A minibinder for a thioredoxin domain from Andropogoneae grasses

The surface this binder covers, on a thioredoxin domain-containing protein from the Andropogoneae, is made of several loops and part of a helix. It combines an exposed tryptophan and small nonpolar side chains with acidic residues and an arginine.

The target sequence is: MGCCGSSAVDDEEHLDYSSGRVTIIPDLKCWEQKLEEANELGQTVVVKFSATWCGPCRNAAPLYAELSLKHSDLVFFSIDVDELPELVTQFDVRATPTFIFMRDMKEIDKLVGGNQEELQKKFDPYCQ

The starting binder, a helical protein of 90 residues, is: PETMEDFIYELFKNEDLLKFLKEFFKKYRKLKKSPTFEDLYDRLKKHGLAHFFEKFLEEAEKNNEEKYKRRFAMRVYFKVMEELEKLKKQ

The two are predicted to dock like this:
Amino acid sequence: MGCCGSSAVDDEEHLDYSSGRVTIIPDLKCWEQKLEEANELGQTVVVKFSATWCGPCRNAAPLYAELSLKHSDLVFFSIDVDELPELVTQFDVRATPTFIFMRDMKEIDKLVGGNQEELQKKFDPYCQ
Amino acid sequence: PETMEDFIYELFKNEDLLKFLKEFFKKYRKLKKSPTFEDLYDRLKKHGLAHFFEKFLEEAEKNNEEKYKRRFAMRVYFKVMEELEKLKKQ
């Protein structure tokens, strides 16, 4: 009974990450625990703020899942804005999808929107 | 006029209400507080929208009420943020 929300997102109207290693964060307790675990391992975290009603969020989900497999040194989270509005406010998220990059418990980069070329560029070694 | 999109459209076609929502959400972001449906409802019914919310709540009851309310609040938030971003670019 971990704080993984995988059982809550395996049906319709959910973003499809089944092809990757994306961790669904269902609540603040899980957020705090998973973020702390990543921090203890010195890992960079990518956080996708999404909504099931957001077309661009659904369109970006396959690439996000693919990136999670290609970059096994990073940790990939997904947050449903409808379930965690507190984090939407904390990170000043103004559009969906928004991708937050974190290290040492702090935001180090942000990408707004579902442009897949821009998302891939964030993982290009020469651009990071 | 009974979809989530219809409710959002009705809310945002009123220019005075749009101005109010912009200020309301600026306050919440400044205070780093998350907006809730209840916060919106309390403020908007004071703006004379009780009948609008009567219809909204009837539809919410049919569609997993708590999730429907949260979705509405977040859709309103992101729409307002979009409008605020347009002003910054002008």

Most of the initial contact comes from the binder's fifth helix, which lies against target W53, the stretch from V81 to V88, and the V93 to T96 loop. Every structure and binding outcome here is a computed prediction, with no measurement behind it. Each mutant is made from and compared with the baseline, the best design up to that point.

What is the expected outcome of K86E, in the binder's fifth helix? Binding is probably unchanged. Neither lysine nor glutamate makes lasting contact with the target, which may be why reversing the charge matters so little. The starting design remains the baseline.

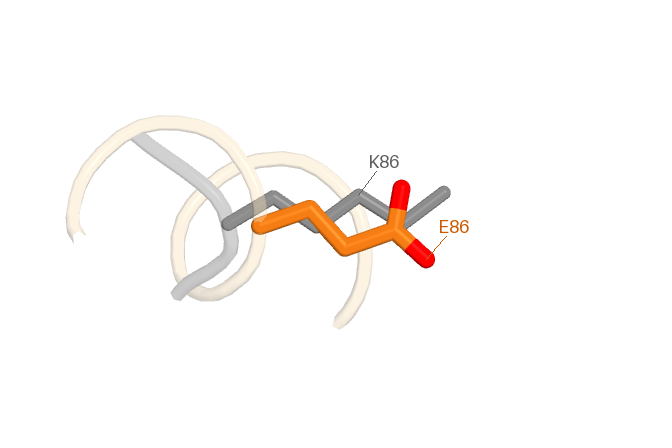
K86E, with no target residue near enough to draw; close-ups show old side chains in gray, new ones in orange and target residues in blue. Throughout, dashed lines are the polar contacts of just the one model drawn; a bond that most other predictions lack is treated as absent in the text.

Should M81I, in the same helix, be kept? No, it is predicted to weaken binding. Both side chains rest against target R94, and binder E85 gains a salt bridge to that arginine, but binder Y77 loses its hydrogen bond to the backbone of target V93. The stiffer, branched isoleucine may fit against this loop less well than a flexible methionine.

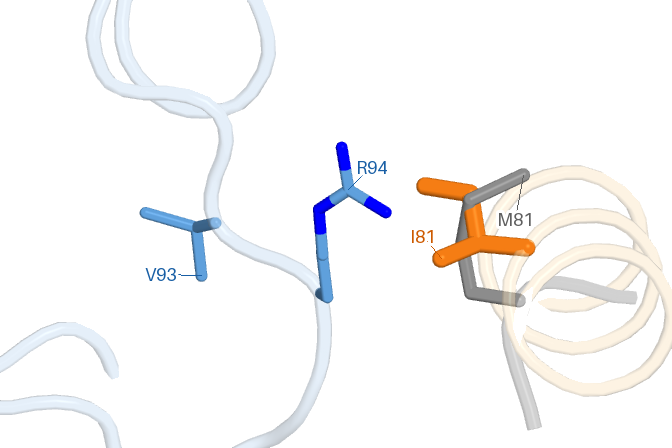
M81I with target V93 and R94.

After E54D and E59Y in the fourth helix and R75M in the fifth, how does the binder compare with the baseline? It is predicted to bind better, and all three swaps carry forward. Only position 75 touches the target, lying against W53 before and after, while binder M74 loses contact with target P85. Methionine offers the tryptophan ring an uncharged, nonpolar partner, a plausible benefit, but the swaps come together and none can claim the credit.

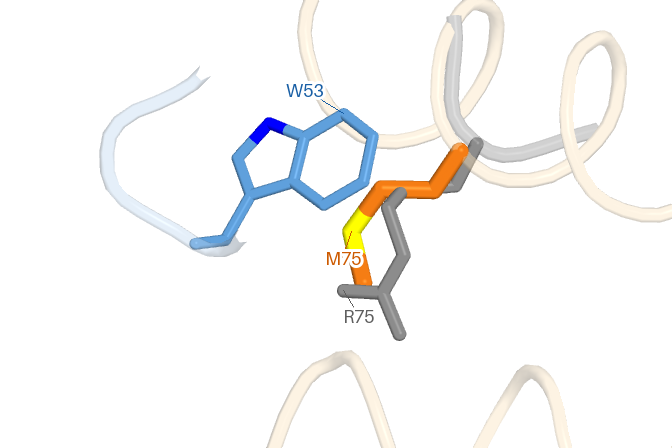
R75M with target W53.

Is F7I, in the first helix, a favourable change? Yes, the prediction improves, and this mutant becomes the baseline. Neither residue reaches the target, though contact with target D82 passes from binder R71 to binder M74. Altered packing within the binder could be responsible, but the contacts do not establish it.

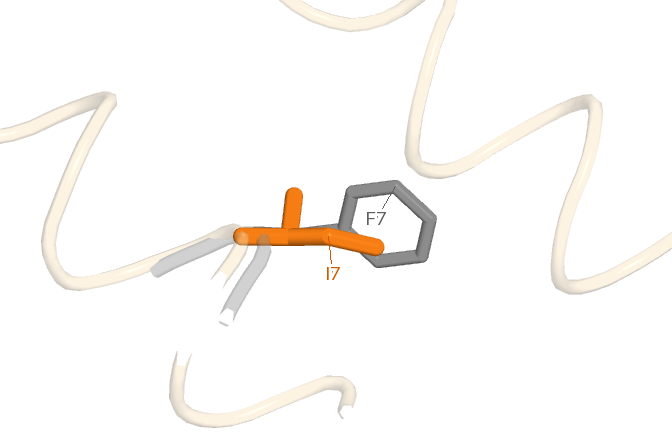
F7I, with no target residue within drawing range.

Suppose we claim that R71A, M74P and K88L, all in the fifth helix, together impair recognition. Is that true? Yes, the predicted loss is large, and the mutant is dropped. It has no reliable placement on the target. In the baseline, binder R71 forms salt bridges with target E13 and D82 and leans on W53, binder M74 fits against target V81, D82 and V88, and binder K88 sits near the similarly charged target R94. Alanine cannot make those bridges and proline tends to disrupt a helix, but the blame cannot be divided.

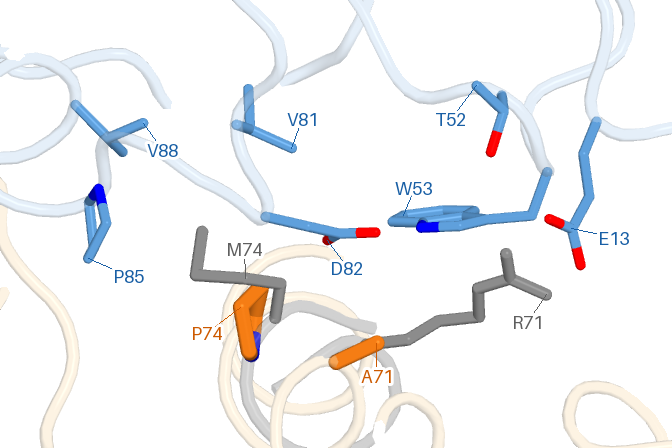
M74P and R71A, laid onto the earlier design's pose, with target E13, T52, W53, V81, D82, P85 and V88.

What should we expect from M75A with K88L, again in the fifth helix? Binding is probably much diminished, so neither swap is kept. Once more, no dependable bound arrangement emerges. Alanine is likely too short to cover target W53 as methionine does. However, K88L appears in both mutants that lose their placement, so it may contribute, even though removing a positive charge near target R94 looks helpful on paper.

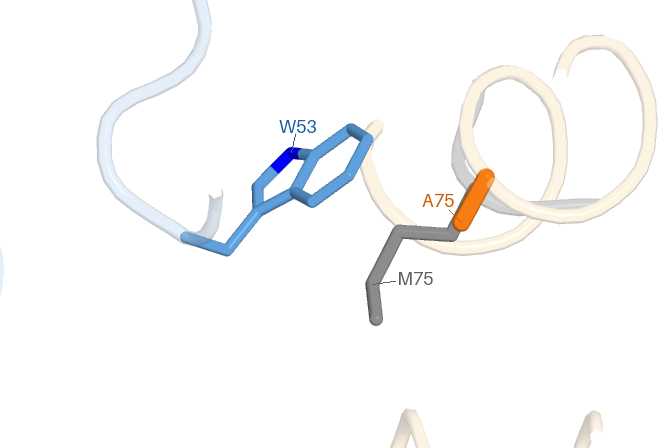
M75A with target W53.

Should D16E in the second helix and E61K in the fourth go forward? Yes, together they seem to boost predicted binding, and both enter the baseline. Neither position holds a contact with the target, although binder R71 again settles against target D82. Glutamate generally suits a helix better than aspartate, and E61K makes the binder more positive, but the cause of the gain is unresolved.

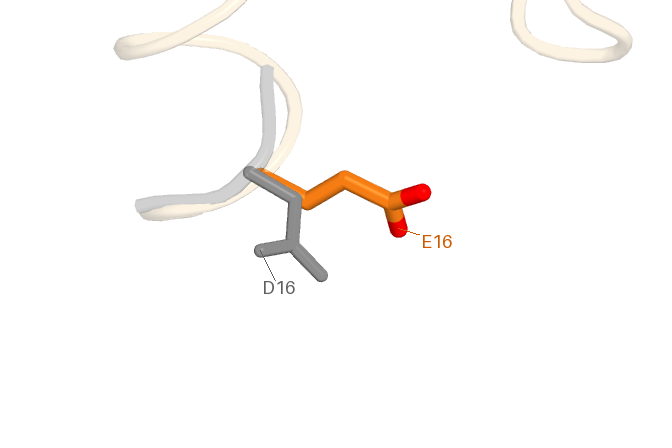
D16E, with no target residue close enough to show.

Following L31E in the second helix and M81F in the fifth, how does the binder fare? It is predicted to bind worse, and the baseline stands. Position 31 stays off the target, phenylalanine takes methionine's place against target R94, and binder S34 gains a hydrogen bond to target T89. A rigid ring might fit poorly, or a charge replacing leucine might unsettle the binder; this mutant cannot separate the two.

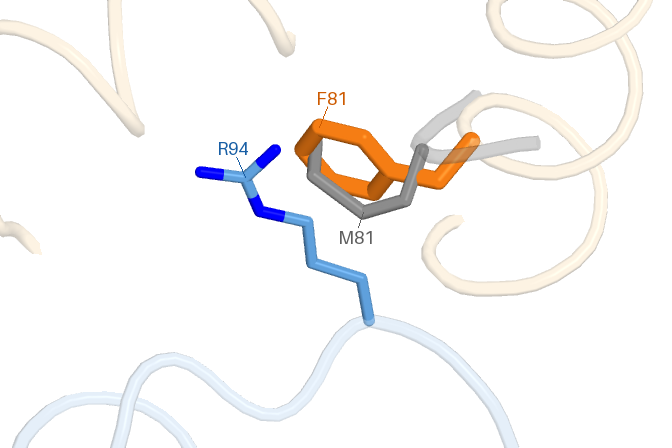
M81F with target R94.

Is Y77K, in the fifth helix, favourable for binding? No, it is predicted to be strongly unfavourable and is set aside. Tyrosine lies against target V88 and hydrogen bonds to the backbone of target V93, whereas lysine only grazes target V88 and T89. Binder M74 and F78 pick up nonpolar contacts, and binder R71 stops resting on target D82. The new contacts apparently cannot replace a ring that covers a nonpolar patch while positioning a hydroxyl group.

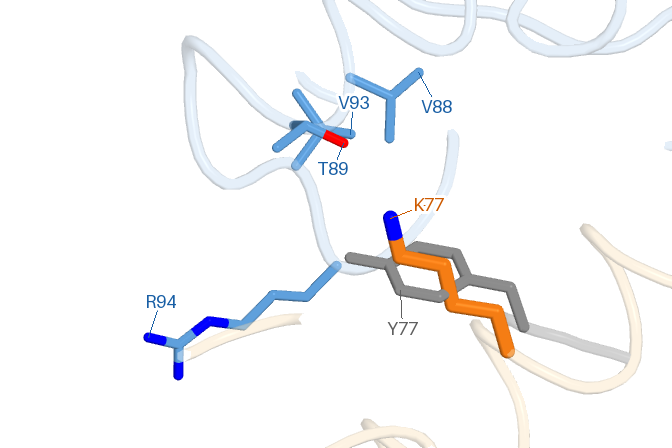
Y77K with target V88, T89, V93 and R94.

Is it true that M74L, in the fifth helix, would impair recognition? It is, by a large predicted margin, so methionine stays. Methionine spans target V81 and V88, while leucine touches V81 and D82. Binder F78 gains contact with target V88, and binder S34 loses target P85. Since both residues are nonpolar, shape is the likely issue, with the branched leucine lacking methionine's slender reach.

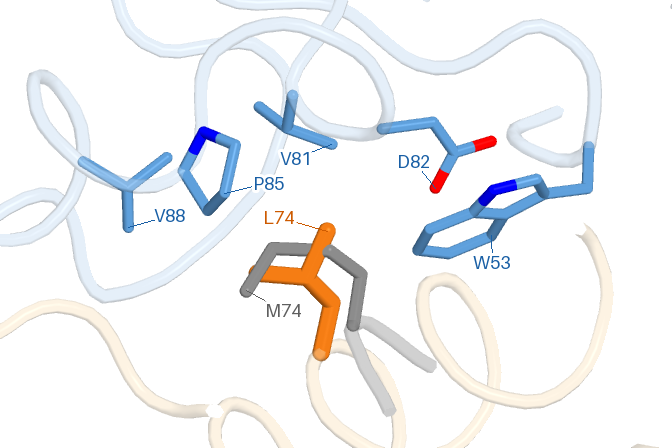
M74L with target W53, V81, D82, P85 and V88.

What is the likely effect of L18A, in the second helix? Predicted binding is about the same, and the baseline is retained. Neither side chain engages the target. Binder R29 loses a salt bridge to target D92, which suggests that this bridge is not decisive by itself.

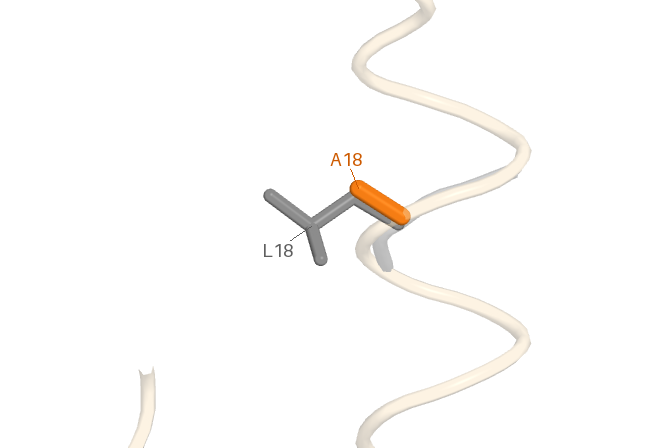
L18A, with the old binder laid onto the new pose and no target residue near enough to draw.

Should M81F be adopted on its own? No, it seems to undermine predicted binding. The ring lies against target R94 as methionine does, and no other contact changes, so the contacts offer no direct explanation. The swap is evidently costly without L31E, and alongside M81I it suggests that this spot prefers a flexible, unbranched chain.

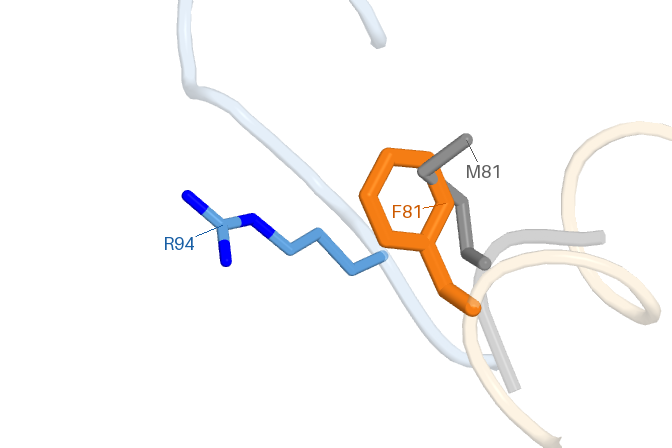
M81F beside target R94.

With K32S, in the loop after the second helix, how does the binder compare? It is expected to bind worse and is not kept. Lysine and serine both merely brush target T89, but binder R29 loses its bridge to target D92 and binder R71 no longer leans on target D82. L18A loses the same bridge at no clear cost, so a wider shift in the binder's seating is the more plausible cause.

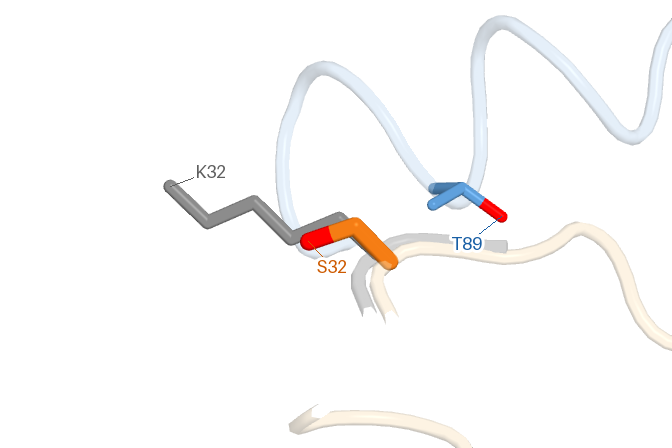
K32S with target T89.

Is Y28M, in the second helix, a favourable swap? Yes, computed binding improves, and the mutant becomes the baseline. Neither residue has a lasting contact with the target, and the interface contacts are unchanged, so they do not account for the gain.

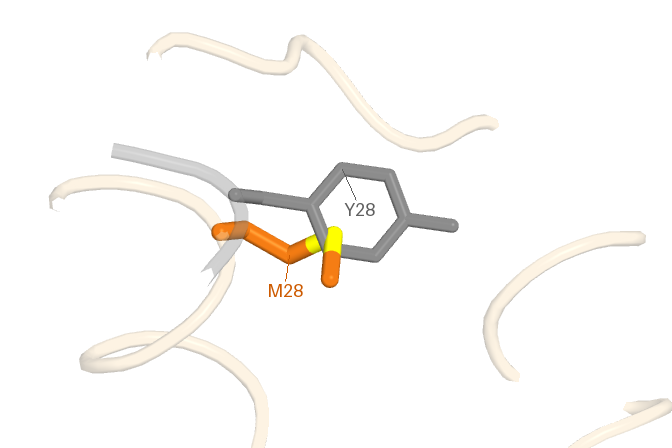
Y28M, with no target residue in drawing range.

Would it be true to say that L17A, also in the second helix, impairs recognition? Yes, the prediction worsens, and leucine stays. The position is off the interface in both forms, and the only contact change is a new hydrogen bond from binder R70 to the backbone of target D82. That does not explain a loss; perhaps the leucine supports the binder's own fold.

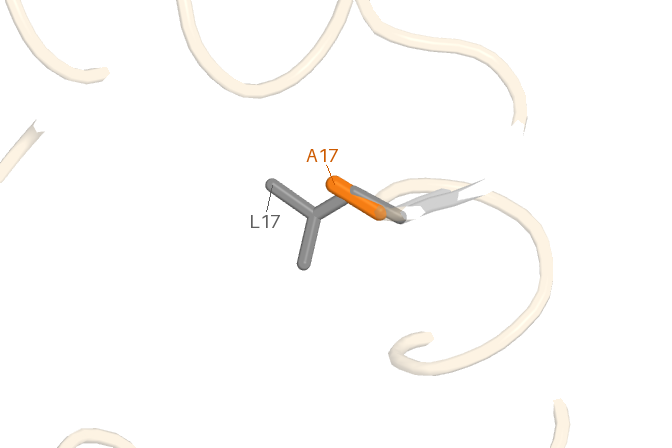
L17A, with no target residue close enough to draw.

What outcome should we expect from Y77K now that the baseline includes Y28M? Binding is probably diminished, though less sharply than before, and the swap is rejected. Lysine only skims target V88, T89 and V93, without tyrosine's backbone hydrogen bond. Binder F78 again reaches target V88, while binder R71 loses both its packing and its salt bridge with target D82. The disturbance appears to travel along the helix.

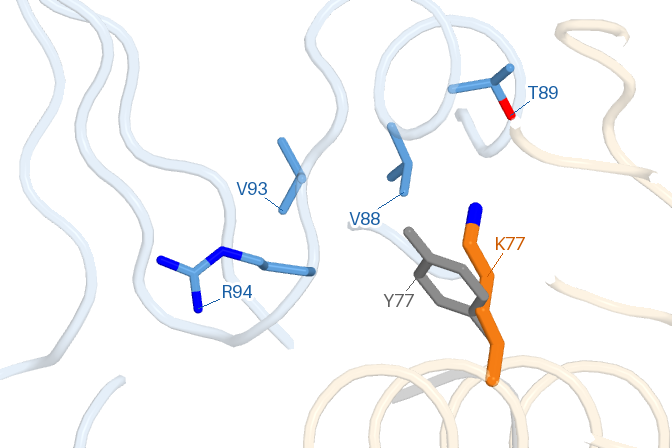
Y77K among target V88, T89, V93 and R94.

Should N64G, in the loop before the fifth helix, go forward with Y77K and K86E? No, the combination is predicted to weaken binding. Positions 64 and 86 stay clear of the target, and K77 makes only glancing contact with target V88 and T89. Binder F78 gains target V88 and binder E85 bridges to target R94, but binder R71 gives up its hydrogen bond to target T52 and its hold on D82. Y77K is the likeliest cause, since it is harmful alone and K86E alone is neutral on the starting design.

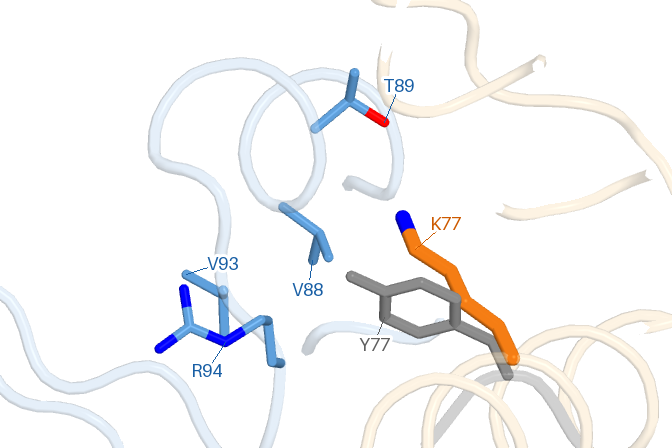
Y77K with target V88, T89, V93 and R94.

The best design overall is the baseline reached with Y28M. It carries F7I, D16E, Y28M, E54D, E59Y, E61K and R75M, and it is predicted to bind far better than the start, with a confidently modelled interface. Of these swaps, only R75M touches the target.

Its sequence is: PETMEDIIYELFKNEELLKFLKEFFKKMRKLKKSPTFEDLYDRLKKHGLAHFFDKFLEYAKKNNEEKYKRRFAMMVYFKVMEELEKLKKQ

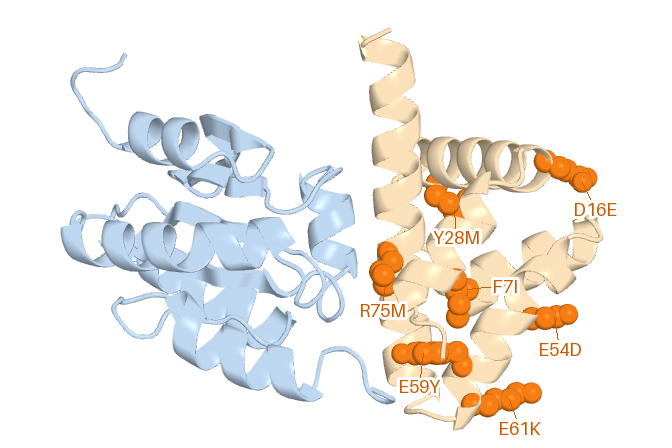
The final complex, with the target pale blue, the binder pale orange and side chains that differ from the start as orange spheres.

The predictions favor a binder that presents a mostly nonpolar helix face to this target. Binder Y77 should keep its ring against target V88 and its hydrogen bond to the V93 backbone. Slender methionines are favored at binder position 74, across target V81 and V88, and at 81, against target R94. Binder M75 suits target W53, although it is never changed alone. Binder F78, which is never swapped, sets an aromatic ring among target W53, V81 and the V93 to T96 loop. Around the edge, binder arginines 29, 70 and 71 pair with target D92, E83 and D82, respectively.

The predictions disfavor lysine at binder position 77, leucine at 74, isoleucine or phenylalanine at 81, and the shortening swaps K32S and L17A. The combinations containing M74P, R71A, M75A or K88L are also best avoided. An extra hydrogen bond or salt bridge is no guarantee of better predicted binding, and positions away from the target deserve attention, because swaps there can move the prediction in either direction.